# A minibinder against gliding motility protein GldC

The starting design is a 65-residue minibinder that lays a strand along the edge of a target strand and rests a helix on an adjoining hydrophobic surface. Its target is gliding motility protein GldC from Ignavibacteria. Every structure and effect described here comes from computation, and none has been measured.

Target sequence: MAQQSEIKFRITLDESKIPEKLEWSATDSENEDFSECKTMMLTLWDAKERATMSIDLWTKDMMIDDMNILFHQTLLKLGDTYNRATNNFEISEMFRKFADEFAVKLELLPNSPVKTTEKDL

Starting design: GPSSIDEPYDRKESLFAQAKEFARKLAESAKEQGLNIEASATPLEYDDDGEVSAFEITITPFDPQ

Predicted structure:
């Protein structure tokens, strides 16, 4: 009946105190309790201060290409979350529009790594 | 690689000190909202100079009885 839910994040730093490993777990996980990730971004609304607090961490081996994908997916998710929270579809669509522009500029298209435009057949 | 200690955080504070402040604010906000949630940042490992080299952020609901 009484369940205790617990979320843990473990941060391992290198000699320069830069994150080299990030891990997370939830209490009722069936695995060995911890899974790796390469980026964590935690954001809180402090109602007392009416301010956003955050802690953003990523490991040294986080690739820029993966960071671009993370941000693209996060932009889309923020738009969805905003719409669900506010029912303001017009504003939530600004997130999607920006996310599309973001993806185009960073060449997140399936064929971006292959330069086929010069030899379209 | 990408900088994990980029501004806007105070560059004089370690990442562990930043995590402690984040956890403290999380717990304070939860208390003001009437949520029974604890949060803490706890050292796990120390380097040869005695500086924290690994730490853990824990977010736990508690049963006030």
């Amino acid at each position: 009946m009484a369940q205790q839910s617990e979320i843990k994040f473990r941060i391992t730093l290198d000699e320069s105190k830069i994150p080299e490993k990030l891990e997370w777990s939830a209490t009722d996980s069936e695995n060995e309790d911890f899974s790796e990730c390469k980026t964590m971004m935690l954001t809180l609304w402090d109602a007392k201060e009416r301010a956003t607090m955050s802690i953003d961490l990523w490991t040294k081996d986080m690739m820029i290409d993966d960071m671009n994908i993370l941000f693209h997916q996060t932009l889309l998710k923020l738009g969805d979350t905003y719409n669900r929270a506010t029912n303001n579809f017009e504003i939530s669509e600004m997130f999607r529009k920006f996310a599309d522009e973001f993806a185009v500029k960073l060449e997140l298209l399936p064929n971006s790594p292959v330069k086929t435009t010069e030899k379209d057949l | 690689g990408p900088s994990s200690i980029d501004e806007p955080y105070d560059r004089k504070e370690s990442l562990f000190a930043q995590a402690k402040e984040f956890a403290r604010k999380l717990a304070e906000s939860a208390k003001e909202q009437g949520l029974n949630i604890e949060a803490s940042a706890t050292p796990l490992e120390y380097d040869d100079d005695g500086e924290v080299s690994a730490f853990e952020i824990t977010i736990t609901p508690f049963d006030p009885q």

In the binder's second strand, Ser53, Phe55, Ile57 and Ile59 form backbone hydrogen bonds with target Leu13, Ile11, Phe9 and Ile7, respectively, while Glu56 makes a salt bridge with target Arg10. On the binder's helix, Leu15 meets target Pro19 and Leu57, Phe22 lies against target Leu42, Leu44 and Met53 to Ile55, and Lys25 pairs with target Asp46. Near the binder's N-terminus, Ile5 touches target Ile18.

## The N-terminal loop

In trial 1, the I5M+A54V variant ranks about level with the starting design for predicted binding. Binder residue 5 leaves target Ile18 and, as methionine, reaches a hydrophobic patch of target Trp58, Met62, Ile64 and Met67, with a backbone hydrogen bond to Met62. On the binder strand, Val54 meets target Arg10 and Thr12, where alanine made only glancing contact. The added contacts bring no clear gain, and neither change is kept.

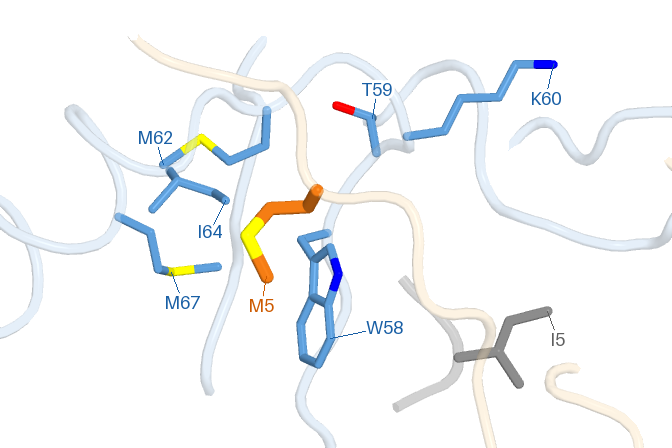
I5M near target Trp58, Met62, Ile64 and Met67, with the old binder laid onto the new pose, the old side chain gray, the new one orange and the target's residues blue. Dashes in these pictures mark polar contacts in a single prediction; some don't hold up in repeat predictions, and the text doesn't count them.

With P2F+P8Y, in trial 2, predicted binding holds roughly steady. Binder Phe2 only grazes the target around Met62, as proline did, while Tyr8 gains a contact with target Trp58. These aromatic additions appear insufficient to anchor the loop, and the starting design stays.

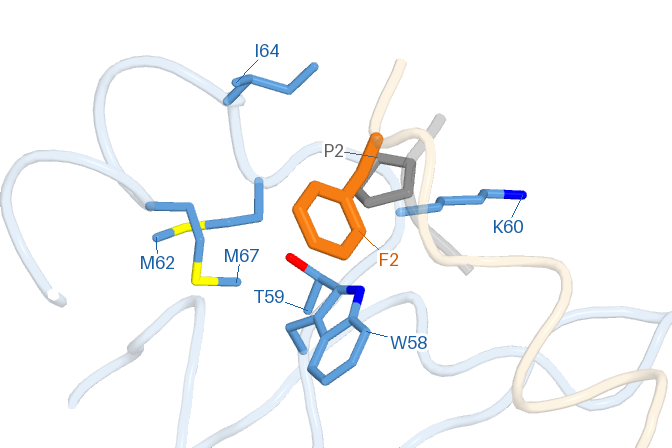
P2F near target Trp58, Lys60 and Met62.

Trial 3, I5R+K25E, counts as a predicted loser for binding. Binder Arg5 gives up the contact with target Ile18 and finds no stable replacement. On the helix, Glu25 still touches target Met53, but puts a negative charge beside target Asp46 in place of a salt bridge. Repulsion is a plausible cause, although either change could contribute.

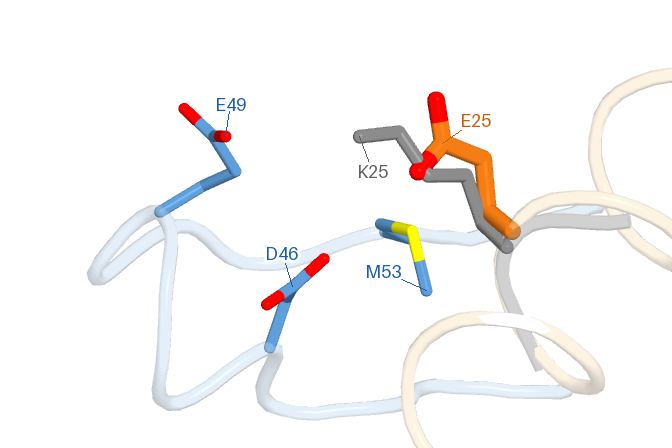
K25E beside target Asp46, Glu49 and Met53.

In trial 4, the S3F+I5N variant ranks above the starting design for predicted binding. Binder Ser3 only brushed target Trp58, whereas Phe3 settles against Trp58, Met62, Ile64 and Met67 and forms a backbone hydrogen bond with Met62. Binder Gly1 gains a backbone bond to target Ile64, and Asn5 lets go of target Ile18. Covering the hydrophobic patch with a ring probably helps secure the loop, though the two changes are not separated. Both are carried forward in the best design so far.

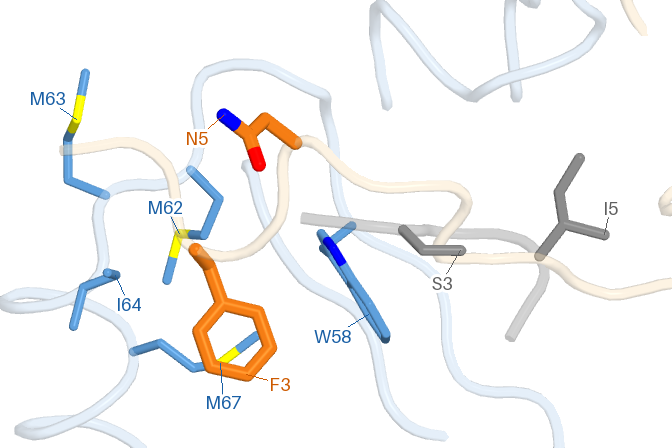
S3F+I5N near target Trp58, Met62, Ile64 and Met67, with the old binder laid onto the new pose.

With F3D+E51Q, in trial 5, predicted binding weakens. Binder Asp3 loses the whole hydrophobic patch, and the backbone bond from Gly1 to target Ile64 goes too. Binder Gln51 makes somewhat firmer contact with target Lys17 than glutamate did. The likely cost is at position 3, since a carboxylate is poorly suited to burial among nonpolar side chains.

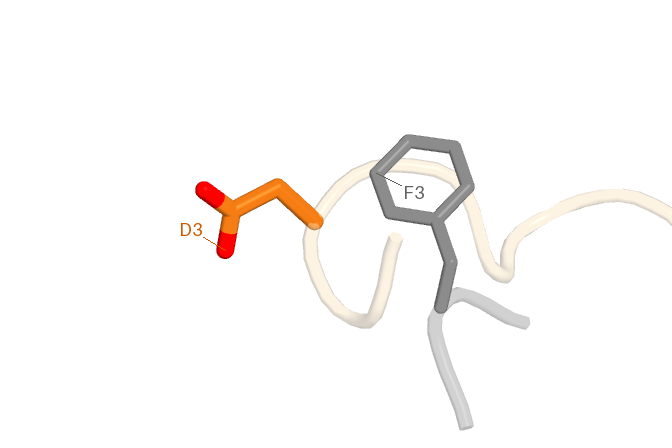
F3D, with the old binder laid onto the new pose and no target residue close enough to be drawn.

## The paired strand and the helix

Trial 6, A54I+T58E, comes out a loser for computed binding. Binder Ile54 reaches target Arg10 and Thr12, as valine did earlier. Binder Thr58 lay against target Glu6 and Lys8, but Glu58 keeps only Lys8, with no salt bridge. Losing a strand-favoring threonine and placing an acid near Glu6 may both be unfavorable.

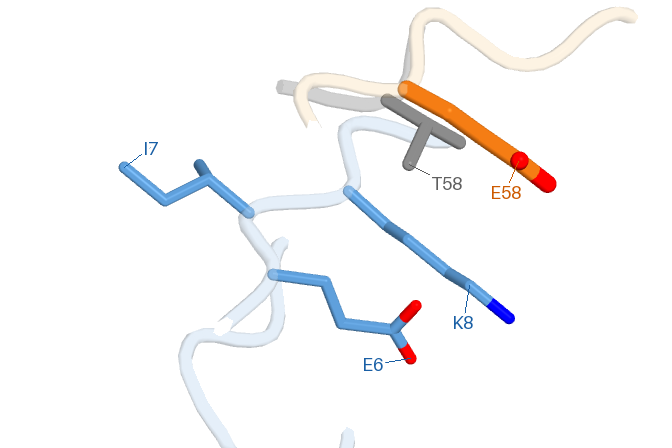
T58E opposite target Glu6, Ile7 and Lys8.

In trial 7, the A19V+E56S variant ranks below the best design so far for predicted binding. On the binder helix, Val19 makes fuller contact with target Ile55 than alanine did. Binder Ser56, short and uncharged, loses the salt bridge to target Arg10 and only skims Lys8. That loss could explain the decline, but so could added bulk at position 19.

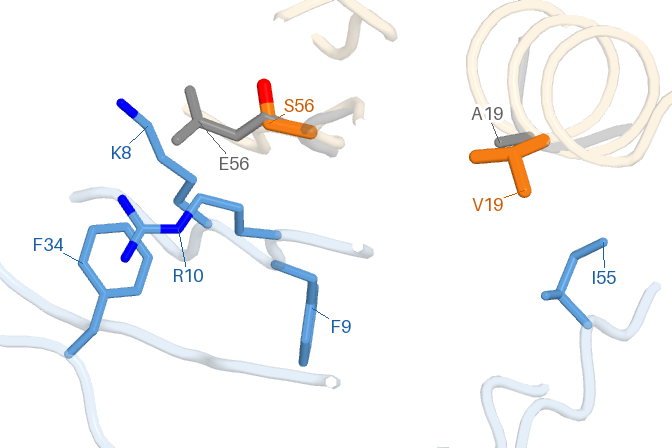
A19V+E56S with target Lys8, Phe9, Arg10 and Ile55.

With G1N+K25Q, in trial 8, modelled binding weakens. Binder Asn1 retains glycine's backbone bond to target Ile64. Binder Gln25 still rests on target Met53 but cannot form the salt bridge with Asp46. Both replacements of Lys25 thus accompany a decline, suggesting that its positive charge matters.

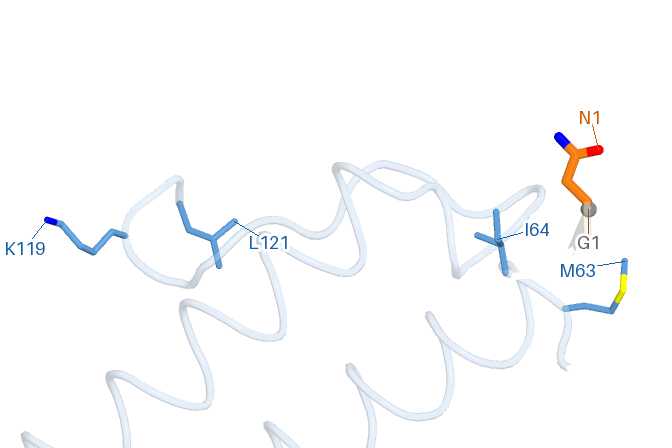
G1N beside target Met63 and Ile64.

Trial 9, F3L+F22I, is a predicted loser for binding. Binder Leu3 preserves phenylalanine's contacts with the Trp58 patch. Binder Ile22 keeps target Met53 to Ile55 but no longer reaches Leu42 and Leu44. The missing contacts point to position 22, where a smaller, branched side chain seems unable to cover the same surface.

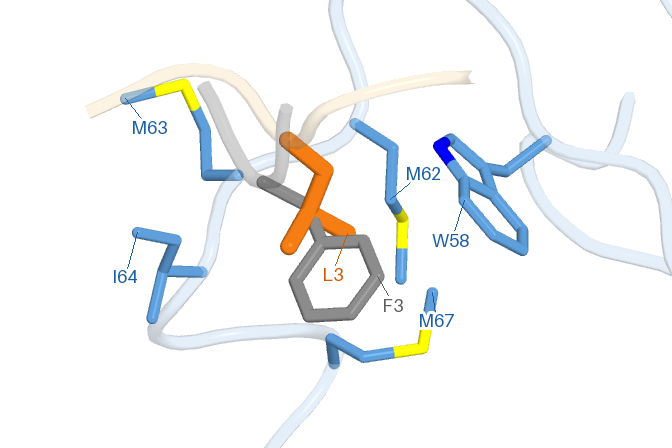
F3L against target Trp58, Met62, Ile64 and Met67.

## Peripheral loops and the hydrophobic face

In trial 10, the Y9D+Q65E variant ranks about equal to the best design so far for predicted binding. Binder residue 9 has no lasting target contact as tyrosine or aspartate, and residue 65 loses only a faint touch on target Ala2. Such peripheral positions appear to tolerate charge. The changes are not kept.

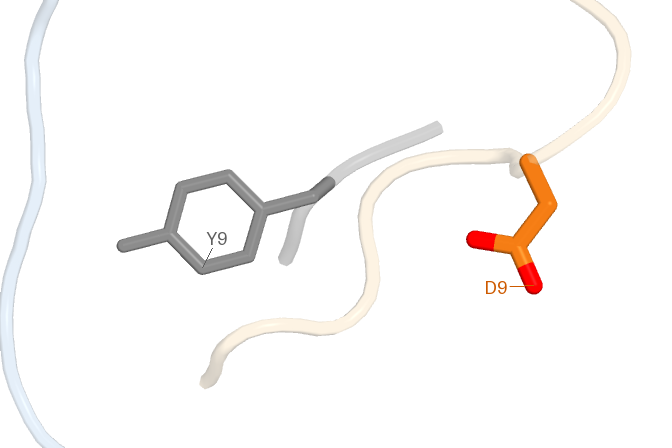
Y9D, with the old binder laid onto the new pose and no target residue close enough to be drawn.

With F22D+E51N, in trial 11, predicted binding weakens sharply. Of the target surface that binder Phe22 covered, Asp22 retains only Ile55, and the nearby salt bridge between binder Lys25 and target Asp46 is lost. Binder residue 51 just grazes target Lys17 before and after. The probable cause is a short, charged side chain on a broad hydrophobic surface, which may unsettle the helix's fit.

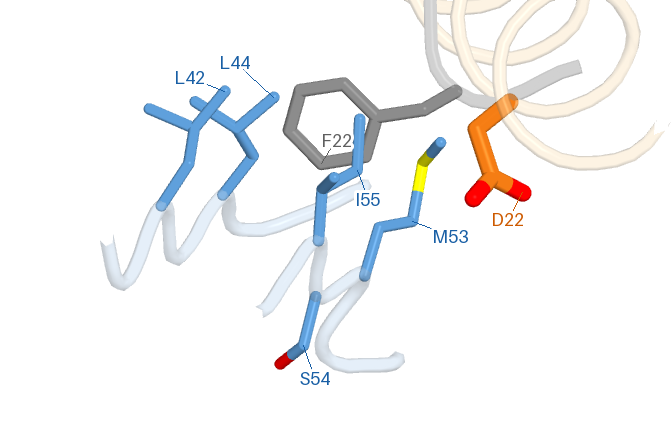
F22D facing target Leu42, Leu44, Met53, Ser54 and Ile55.

Trial 12, I59V+Q65E, is about neutral for computed binding. Binder Val59 keeps the backbone bond to target Ile7, and Glu65 again lies free of the target. Elsewhere, binder Phe22 gains contact with target Thr43 while binder Phe55 loses target Leu13. Valine and isoleucine both suit a strand, which may explain the tolerance. The best design so far is unchanged.

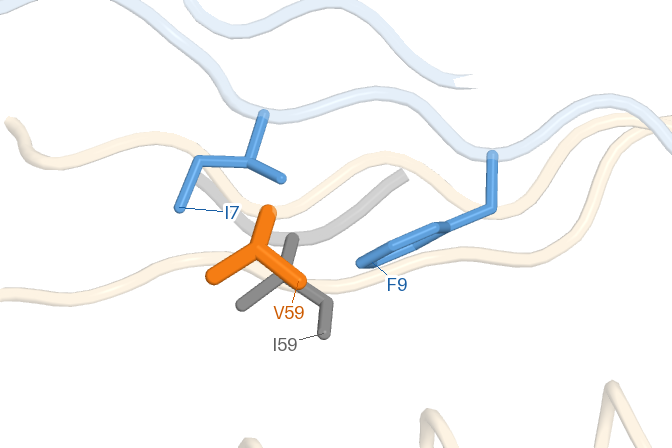
I59V beside target Ile7 and Phe9.

In trial 13, the A19Y+E56D variant ranks lower than the best design so far for predicted binding. Binder Asp56 preserves the salt bridge to target Arg10. Binder Tyr19, much larger than alanine, reaches target Met40, Ile55 and Leu57 and hydrogen-bonds to the backbone of target Asp56. However, binder Leu15, Lys25 and Phe55 lose their contacts with target Leu57, Asp46 and Leu13, respectively. The ring may be wedging the surfaces apart, though the shorter acid could share responsibility.

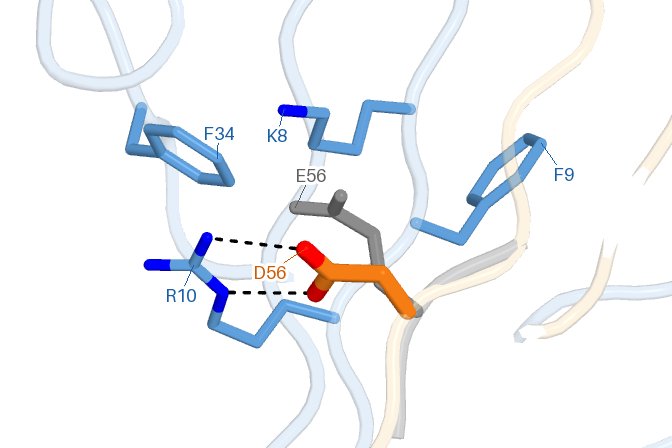
E56D opposite target Lys8, Phe9 and Arg10.

With L15F+Q65F, in trial 14, predicted binding weakens. Binder Phe15 keeps leucine's contacts with target Pro19 and Leu57 and adds Ile18, while Phe65 finds no stable partner. Binder Phe62 gains target Gln4, but binder Phe3 loses its side-chain contact with target Met62. These small shifts do not clearly explain the result.

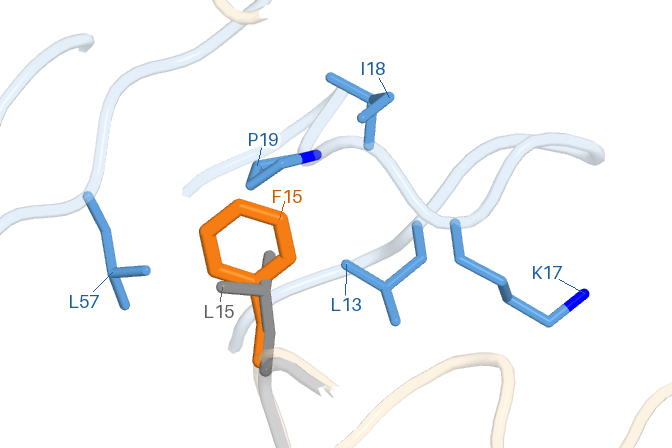
L15F among target Leu13, Ile18, Pro19 and Leu57.

## The edges of the interface

Trial 15, S29N+P61R, counts as a predicted winner for binding. On the binder helix, Asn29 rests against target Asp46, which serine only brushed. Binder Pro61 had little contact with target Gln4 and Ser5, but Arg61 forms a backbone hydrogen bond with Ser5. Around it, binder Thr60 hydrogen-bonds to target Glu6, Phe62 meets target Gln4, and Asp63 makes a backbone bond with target Gln3.

Proline has no backbone NH to donate, so its removal plausibly lets the strand pairing extend, although neither change is tested alone. Both are carried forward in the best design so far.

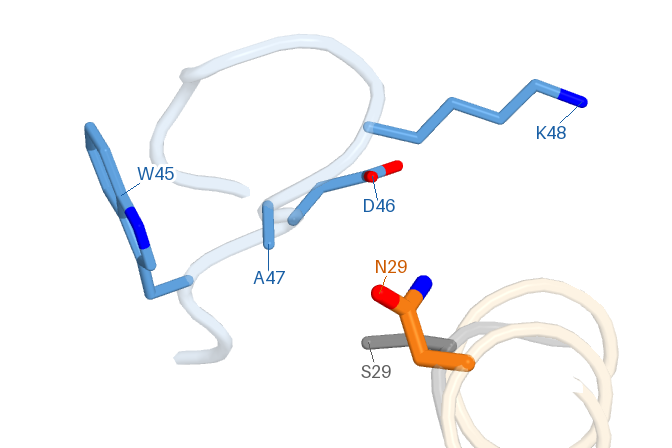
S29N near target Trp45, Asp46 and Lys48.

In trial 16, the G1N+F62Y variant ranks about level with the best design so far for predicted binding. Binder Asn1 keeps the backbone bond to target Ile64 and also leans against it, while Tyr62 meets target Gln4 as phenylalanine did. Neither change is kept. The apparent tolerance of G1N suggests that K25Q caused the decline in trial 8.

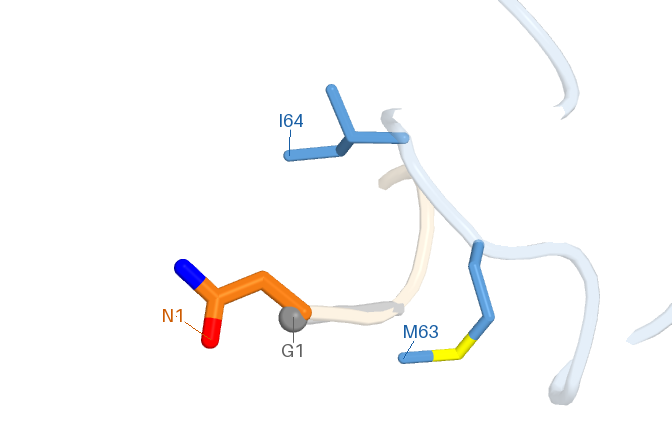
G1N next to target Met63 and Ile64.

With F3V+E21Y, in trial 17, modelled binding holds about steady. Binder Val3 retains the hydrophobic patch and the backbone bond to target Met62, adds Met63, and loses a hydrogen bond to Trp58. Binder Tyr21 touches target Met53 as glutamate did. Position 3 thus seems to need a hydrophobic side chain, but not necessarily a ring. These changes are not kept.

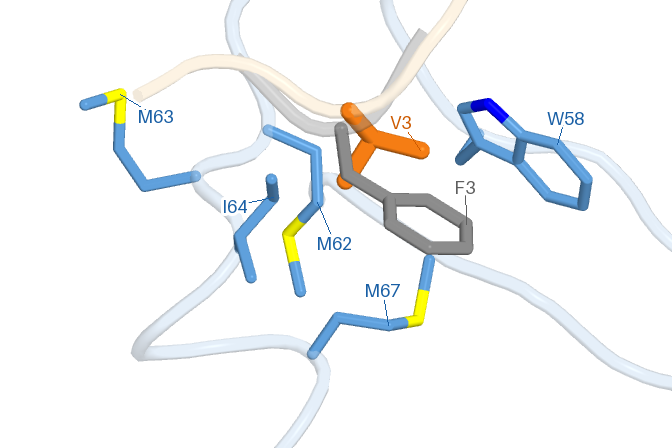
F3V against target Trp58, Met62, Met63, Ile64 and Met67.

## The whole interface

The best design overall comes from trial 15 and carries S3F+I5N+S29N+P61R. It ranks far above the starting design for predicted binding, and its interface is modelled with confidence.

Final design: GPFSNDEPYDRKESLFAQAKEFARKLAENAKEQGLNIEASATPLEYDDDGEVSAFEITITRFDPQ

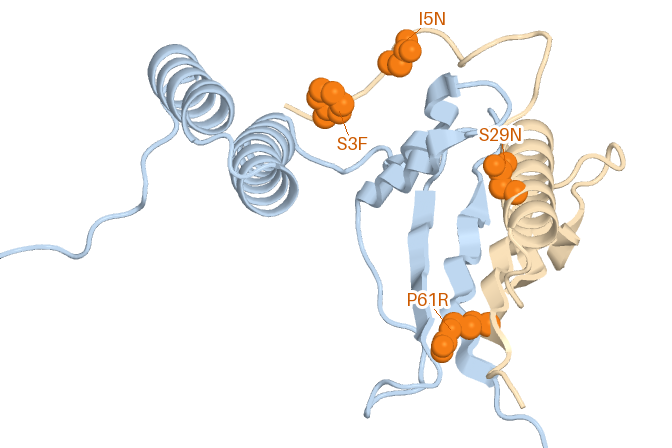
The final complex, with the target pale blue, the binder pale orange and the side chains that differ from the start as orange spheres.

The predictions favor a long binder strand paired with the target from Gln3 to Leu13, with no proline at binder position 61. Along it, they favor an acidic residue at 56 facing target Arg10, threonine at 58, and isoleucine or valine at 59. On the helix, they favor a large aromatic at 22 over target Leu42, Leu44 and Met53 to Ile55, and a positive charge at 25 beside target Asp46. In the N-terminal loop, they favor a hydrophobic residue at 3 against target Trp58, Met62, Ile64 and Met67.

Because the changes come in pairs, these individual preferences remain inferences. The predictions argue most strongly against an acid at binder position 22, and also against acids at 3, 25 and 58. More tentatively, they discourage enlarging Leu15 or Ala19, where extra contacts accompany weaker computed binding.